# A minibinder on the surface of XisI

The binder covers a mixed surface of the XisI protein from Armatimonadota: a stretch of strands, a nonpolar loop beside them, and an acidic loop flanked by helices. It is a 67-residue minibinder that meets this surface with an N-terminal strand, a short loop and its first two helices.

Target sequence: MKTVDELREAIRVVFAEWEKLPRLPSHWNVVGVSDTAHDRYTLNHINYKNDRYDSSLLAHLEIRDGKIWILTDNTEEGVATDLVREGVPKSLIVLGFYIPATREAGEFAVA

Starting binder: MKIVKYSKKLYLALAEAEKTLKENGYSEKILEKFDEIYEKIQKEGLEIKEDETAEEIKELILDYVLN

In silico complex, binder last:
């Protein structure tokens, strides 16, 4: 069993791993935004070139009822995989980008 | 073969390829080619083999930039 604070810590560690990726400042970085007051977490790819910025959402996570809900995941490896590696049980992760019928067929929580 | 866009391996490979080009003193024209390839990858992704490592992806990027 994991507490909400342990889930927050797992998310912080996963985001930190992405944020540590080597980059050159003229092109990109990966930035995590964490709102622990509302348990909303985004991981973002930010491009900077020729004084212009743009950004793309890599992942959007929320903690709801003691579980991590993944609402968007555009990463190749899958954020759920990273969370499991950090010790989050699959029963505490909901792949919210699937409809419930699809979630029932998988190994993660339905809700 | 798969197409990847947002992956730790790809980001590592891109960063290391650019570092290699700058450290070896390649021309601004070559660095501009790298920028073009980077932008194309951001829009379309990069086709790689299922089991390619970050080092192999880096070499693929460098080959595309330099050849």
């Amino acid at each position: 069993m994991k507490t909400v604070d342990e889930l927050r810590e797992a998310i912080r560690v996963v985001f930190a791993e992405w944020e540590k990726l080597p980059r050159l400042p003229s092109h990109w970085n990966v930035v995590g935004v964490s709102d622990t007051a509302h348990d909303r977490y985004t991981l973002n790819h930010i491009n900077y070139k020729n004084d212009r910025y743009d950004s793309s959402l890599l992942a959007h996570l929320e903690i709801r009822d003691g579980k991590i809900w993944i609402l968007t995941d555009n990463t190749e490896e899958g954020v759920a995989t990273d969370l499991v590696r950090e010790g989050v049980p699959k029963s505490l992760i909901v792949l919210g980008f699937y409809i419930p019928a699809t979630r029932e067929a998988g190994e993660f929580a339905v809700a | 073969m798969k197409i990847v866009k947002y992956s730790k391996k790809l980001y590592l490979a891109l960063a290391e390829a650019e570092k290699t080009l700058k450290e070896n003193g390649y021309s601004e024209k070559i660095l501009e080619k790298f920028d073009e390839i980077y932008e194309k990858i951001q829009k379309e992704g990069l086709e790689i083999k299922e089991d390619e490592t970050a080092e192999e992806i880096k070499e693929l990027i460098l080959d595309y930039v330099l050849n």

Each mutation's effect is inferred from a model of the interface, so structures and outcomes alike are computed, not measured. Mutations are always in the binder, and each variant is compared with the reference, the best design so far.

## Helix 1 beside the target's nonpolar loop

Q: Binder A15 rests on target P22. Is predicted binding diminished in the A15V variant?

A: No, it is about the same. Valine also reaches target L24, while the salt bridge from binder D35 to target K49 disappears. The starting design remains the reference.

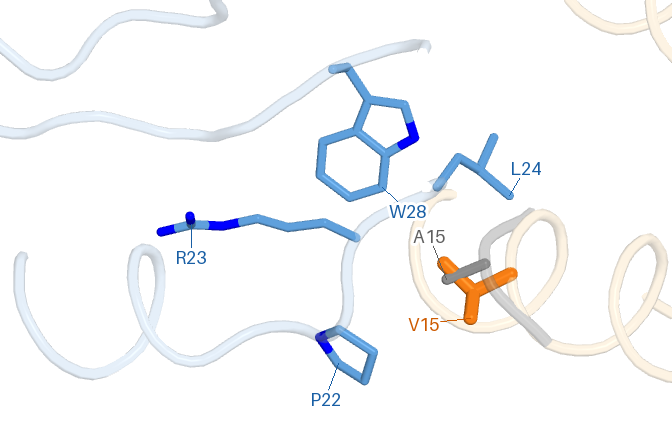
A15V near target P22, R23, L24 and W28, with the old side chain gray, the new one orange and target residues blue. Each close-up shows one of several predicted models, with close polar atoms joined by dashes; only those that persist from model to model count as bonds in the text.

Q: Binder L14 has no steady contact with the target. Rate L14F: helps, hurts, or neutral?

A: Neutral, in the prediction. The ring only grazes target L24, probably burying too little surface to matter. The D35 salt bridge is again absent.

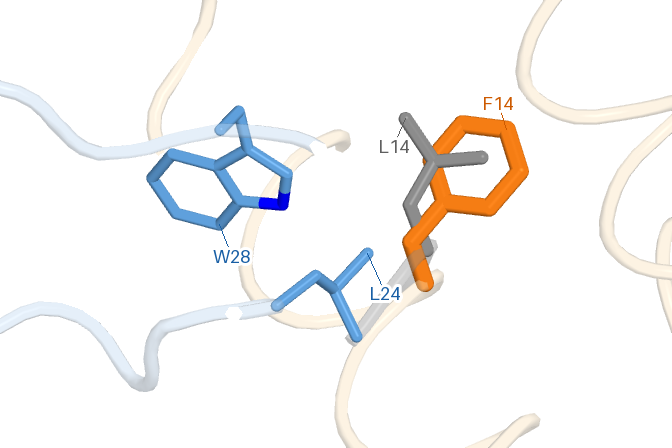
L14F with target L24 and W28.

Q: Binder L12 lies against target P22. Does L12Y push the predicted affinity up or down?

A: Neither, it seems. Aromatic rings often stack well on proline, but tyrosine finds no partner beyond P22, and here too the D35 bridge drops out.

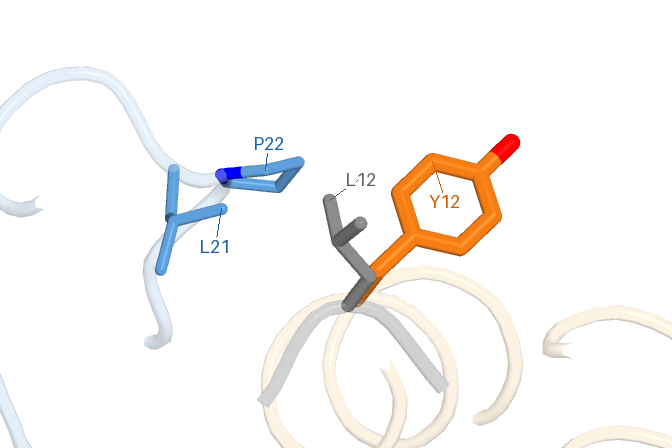
L12Y with target L21 and P22.

Q: Binder K19 makes no lasting target contact. Pick the word for K19V's modelled binding: stronger or weaker?

A: Neither; about equal. Valine stays clear of the target too, which likely explains the indifference. The reference is still the starting design.

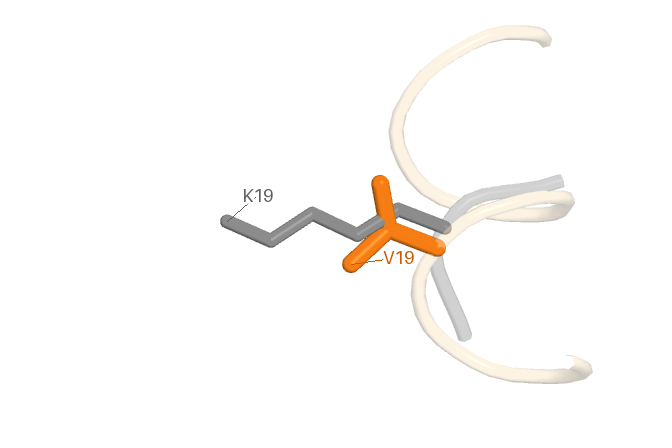
K19V, with no target residue close enough to be drawn.

## Along helices 1 and 2

Q: Binder K8 forms salt bridges with target E17 and D82, packs against W18, L21 and E77, and hydrogen-bonds to the E77 backbone. Binder L12 touches target P22. Should I expect K8R/L12F to leave binding intact, or change it?

A: Change it for the better, the model predicts, and this becomes the reference. R8 keeps the lysine's contacts and also packs on target E17, while F12 stays on P22. Arginine's broad charged tip may suit the acidic site, and phenylalanine may cover the proline better, but neither can be credited alone.

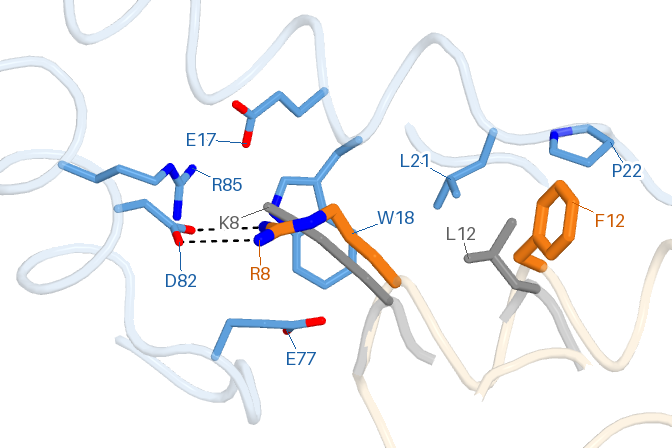
K8R/L12F with target E17, W18, L21, P22, E77, D82 and R85.

Q: Binder Y38, in helix 2, lies against target L24, H27 and W28 and hydrogen-bonds to N47. Up, down, or flat: predicted binding after Y38P?

A: Down. Proline keeps target L24 and W28 but loses H27 and the bond to N47. It also lacks the backbone NH a helix relies on, so local strain may add to the cost.

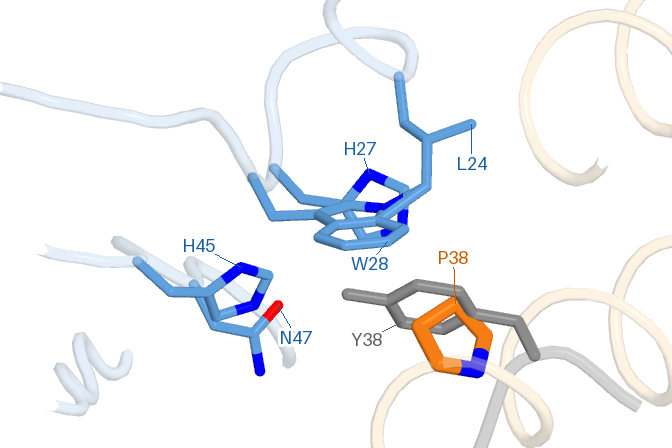
Y38P with target L24, H27, W28, H45 and N47.

Q: Binder K9 only brushes target E77. Is computed binding diminished in the K9R variant?

A: No; it is enhanced, and K9R joins the reference. Arginine forms a salt bridge with target E76, plausibly thanks to its longer reach. Binder S7 now hydrogen-bonds to E76 as well, while binder Y6 gains target H45 and binder F12 gains target L21.

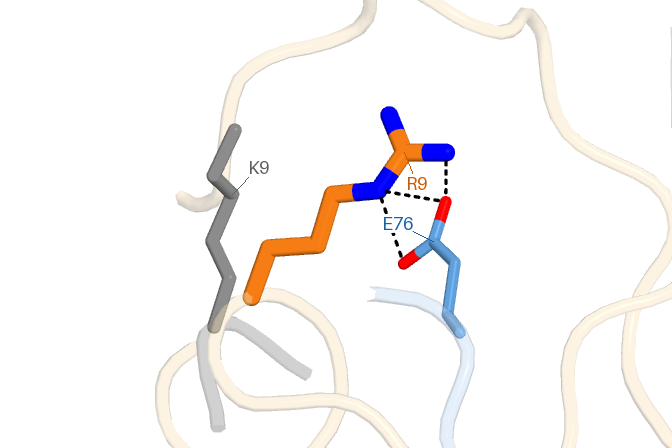
K9R with target E76.

Q: Binder A15 still rests on target P22, now in a design carrying K8R/K9R/L12F. Rate A15V here: helps, hurts, or neutral?

A: It helps predicted binding and is carried forward. Valine now nestles against target P22, R23, L24 and W28. The same mutation was neutral in the starting design, so the intervening changes may have seated helix 1 where a small branched side chain can fill this hollow.

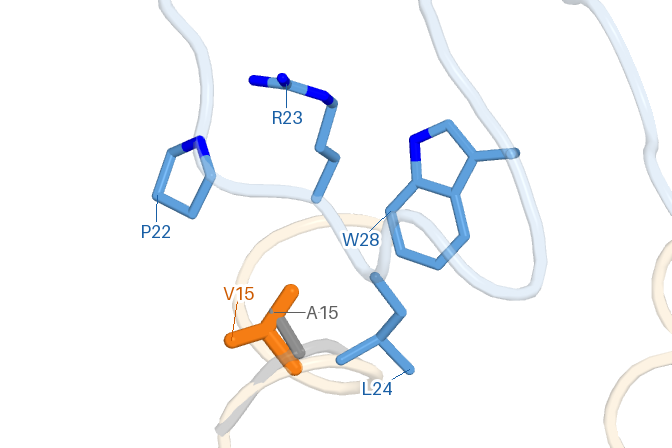
A15V in the K8R/K9R/L12F background, with target P22, R23, L24 and W28.

## Across the target's strands and neighboring loop

Q: Binder Y11 packs among target W18, L21, W28, V30 and H45, hydrogen-bonding to H45. Binder Y38 lies on target H27, W28 and N47 and bonds to H45 and N47. Which way does Y11W/Y38R push the expected affinity?

A: Far down. W11 loses target W18 and the H45 bond. R38 gives up the tyrosine's contacts, touches target L24 instead and brings a positive charge near target K49. Lost hydrogen bonds and repulsion are plausible causes, though the blame cannot be divided between the mutations.

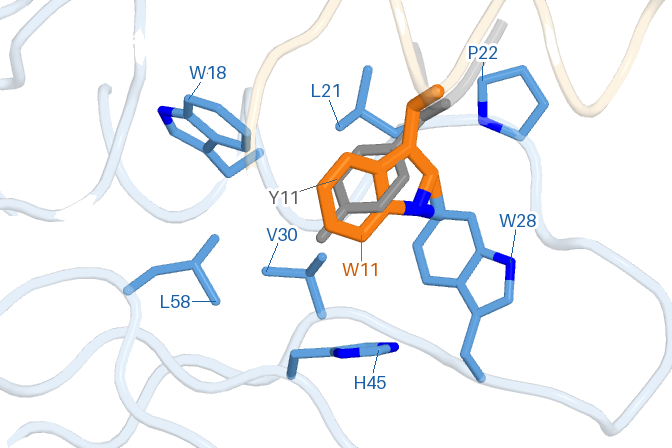
Y11W, from the Y11W/Y38R variant, with target W18, L21, W28, V30 and H45.

Q: Binder V15 touches target P22, R23, L24 and W28, and binder F34 touches L24. Pick the word for V15I/F34M's predicted binding: stronger or weaker?

A: Much weaker. I15 retains only target P22 and L24, M34 has no steady contact, and binder Y11 loses its bond to target H45. Isoleucine may overfill the hollow, or flexible methionine may be a poor substitute for the ring; this pair cannot tell us which.

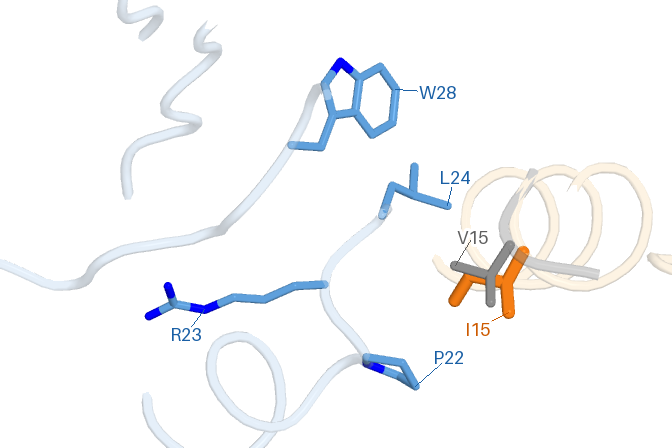
V15I, from the V15I/F34M variant, with target P22, R23, L24 and W28.

Q: Binder R9 pairs with target E76, and binder Q42 packs on and hydrogen-bonds to target H45. Should I expect R9K/Q42N to leave binding intact, or change it?

A: Change it for the worse, in the model. K9 merely skims target E77, and binder S7 loses its bond to E76. N42 bonds to target H45 and N47 but no longer packs on H45. Undoing the earlier K9R gain is the likely cause, though Q42N may contribute.

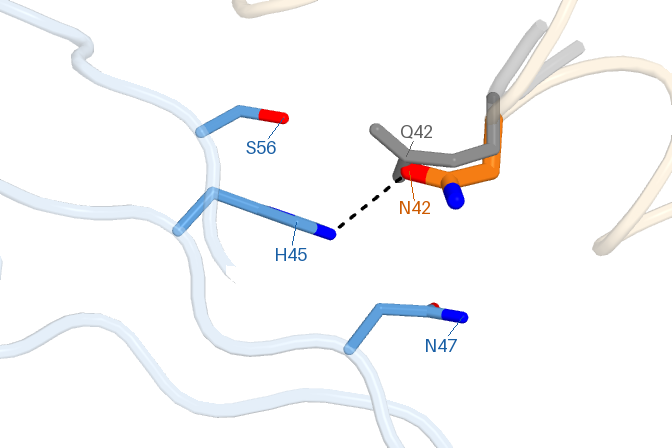
Q42N, from the R9K/Q42N variant, with target H45, N47 and S56.

## Around the target's acidic loop

Q: Binder K2 forms a salt bridge with target E76, and binder L14 leans on target W28. Up, down, or flat: modelled binding after K2E/L14V?

A: Sharply down. E2 puts a negative charge beside target E76, while the shorter V14 leaves W28 and hardly reaches L24. Binder V15 loses W28 too. Repulsion and looser packing could each be responsible.

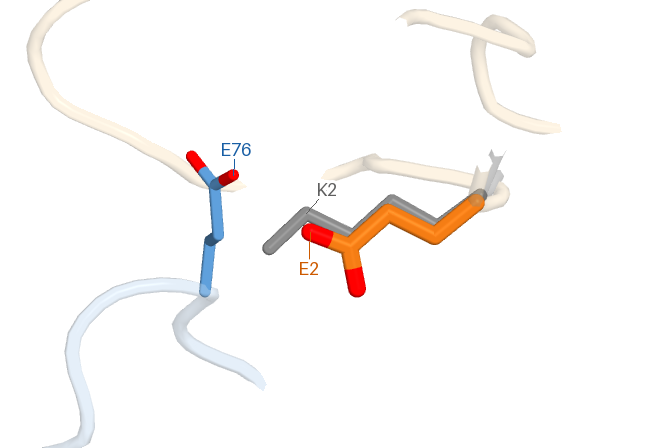
K2E, from the K2E/L14V variant, with target E76.

Q: Binder S7 sits against target E76 and hydrogen-bonds to it. Is predicted binding diminished in the S7M variant?

A: Yes, greatly. Methionine packs on target E76 and E77 but cannot replace the hydroxyl's bond, and binder R9 loses its salt bridge. A small polar residue here may help hold E76 in place for its neighbors.

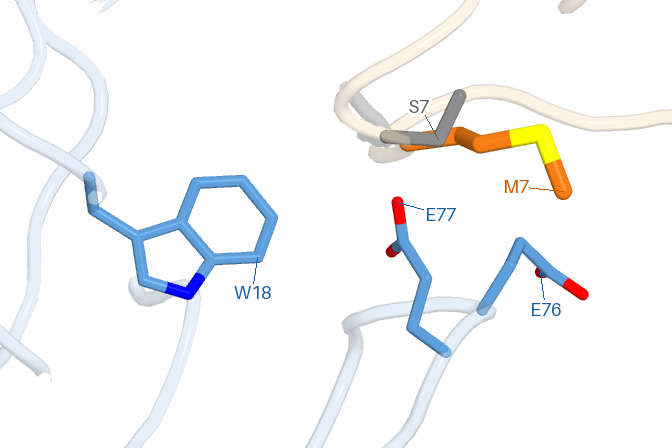
S7M with target W18, E76 and E77.

Q: Binder R9 makes a salt bridge to target E76. Rate R9L: helps, hurts, or neutral?

A: It hurts badly in the prediction. Leucine scarcely meets target E77, and both the bridge and binder S7's bond to E76 vanish. Lysine also misses E76, so this position seems to need arginine's reach and shape as well as its charge.

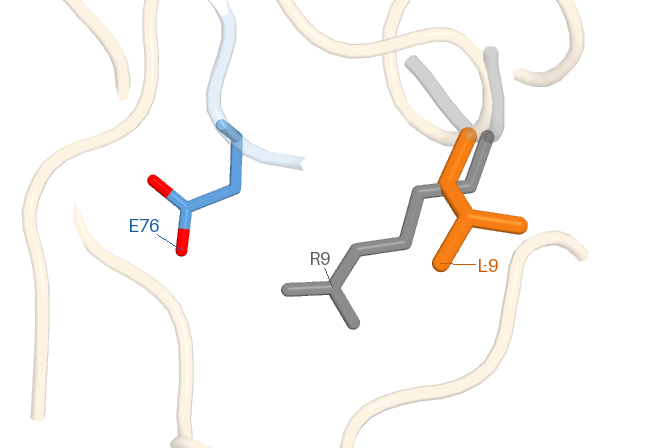
R9L with target E76.

Q: Binder Y6 lies on target H45, S56 and L58, hydrogen-bonds to S56 and pairs backbone to backbone with E76. Binder S7 also bonds to target E76. Does Y6I/S7A move the computed affinity up or down?

A: A long way down. The model no longer places the binder with confidence, so no new contacts can be described. Removing an aromatic ring and both hydroxyls may unmoor this loop, but the mutations' separate effects are unknown.

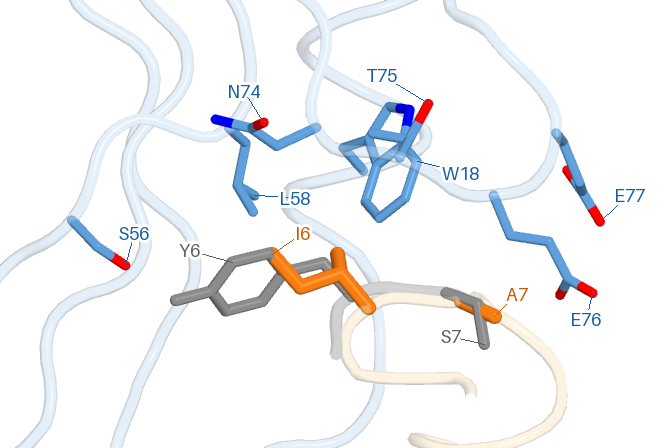
Y6I/S7A with target W18, S56, L58, N74, T75, E76 and E77.

Q: Binder R8 packs on target W18, L21 and E77, bonds to the E77 backbone and forms a salt bridge with D82, despite nearby R85. Pick the word for R8H's predicted binding: stronger or weaker?

A: Far weaker. Histidine keeps that packing and adds a hydrogen bond to target E77, but the D82 bridge is gone. Shorter and mostly uncharged, it probably cannot do what lysine and arginine both do here.

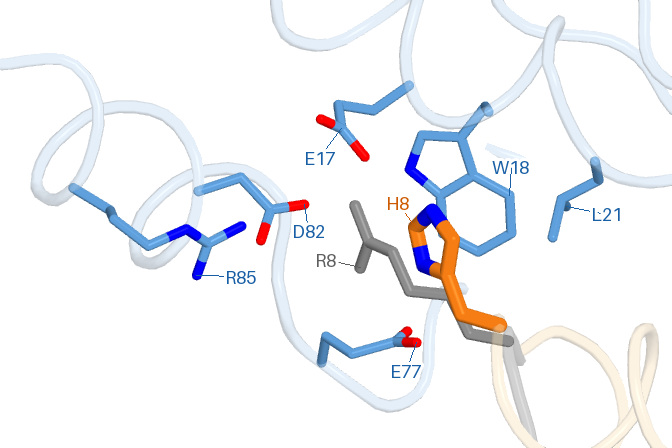
R8H with target E17, W18, L21, E77, D82 and R85.

## What the target wants

The best design overall is K8R/K9R/L12F/A15V. It is predicted to bind far better than the start, with a confidently modelled interface.

Final binder: MKIVKYSRRLYFALVEAEKTLKENGYSEKILEKFDEIYEKIQKEGLEIKEDETAEEIKELILDYVLN

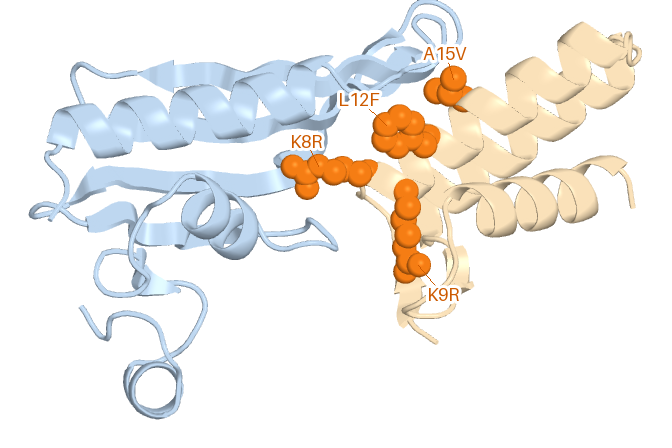
The final complex, with the target pale blue, the binder pale orange and side chains that differ from the start as orange spheres.

On the acidic side, the predictions favor long, positive side chains: binder R8 reaching target D82, and binder R9 reaching target E76. Binder K2, S7 and the Y6 backbone also hold E76, making it a hub of the interface.

Along the target's L21–L24 loop and W28, they favor fitted nonpolar packing. Binder V15 pays off once the surrounding changes are present, with F12, L14 and F34 alongside. Over the target's strands, the best design keeps binder Y6, Y11 and Y38, whose rings pack while their hydroxyls can bond to target S56, H45 and N47, and binder Q42 against H45. Evidence for most of these retained residues comes from paired mutations and is less certain.

The predictions argue against short or uncharged residues at binder positions 8 and 9, a bulky nonpolar residue at 7, and proline at 38. With less certainty, they also discourage a negative charge near target E76, a positive one near target K49, and anything larger than valine at binder position 15.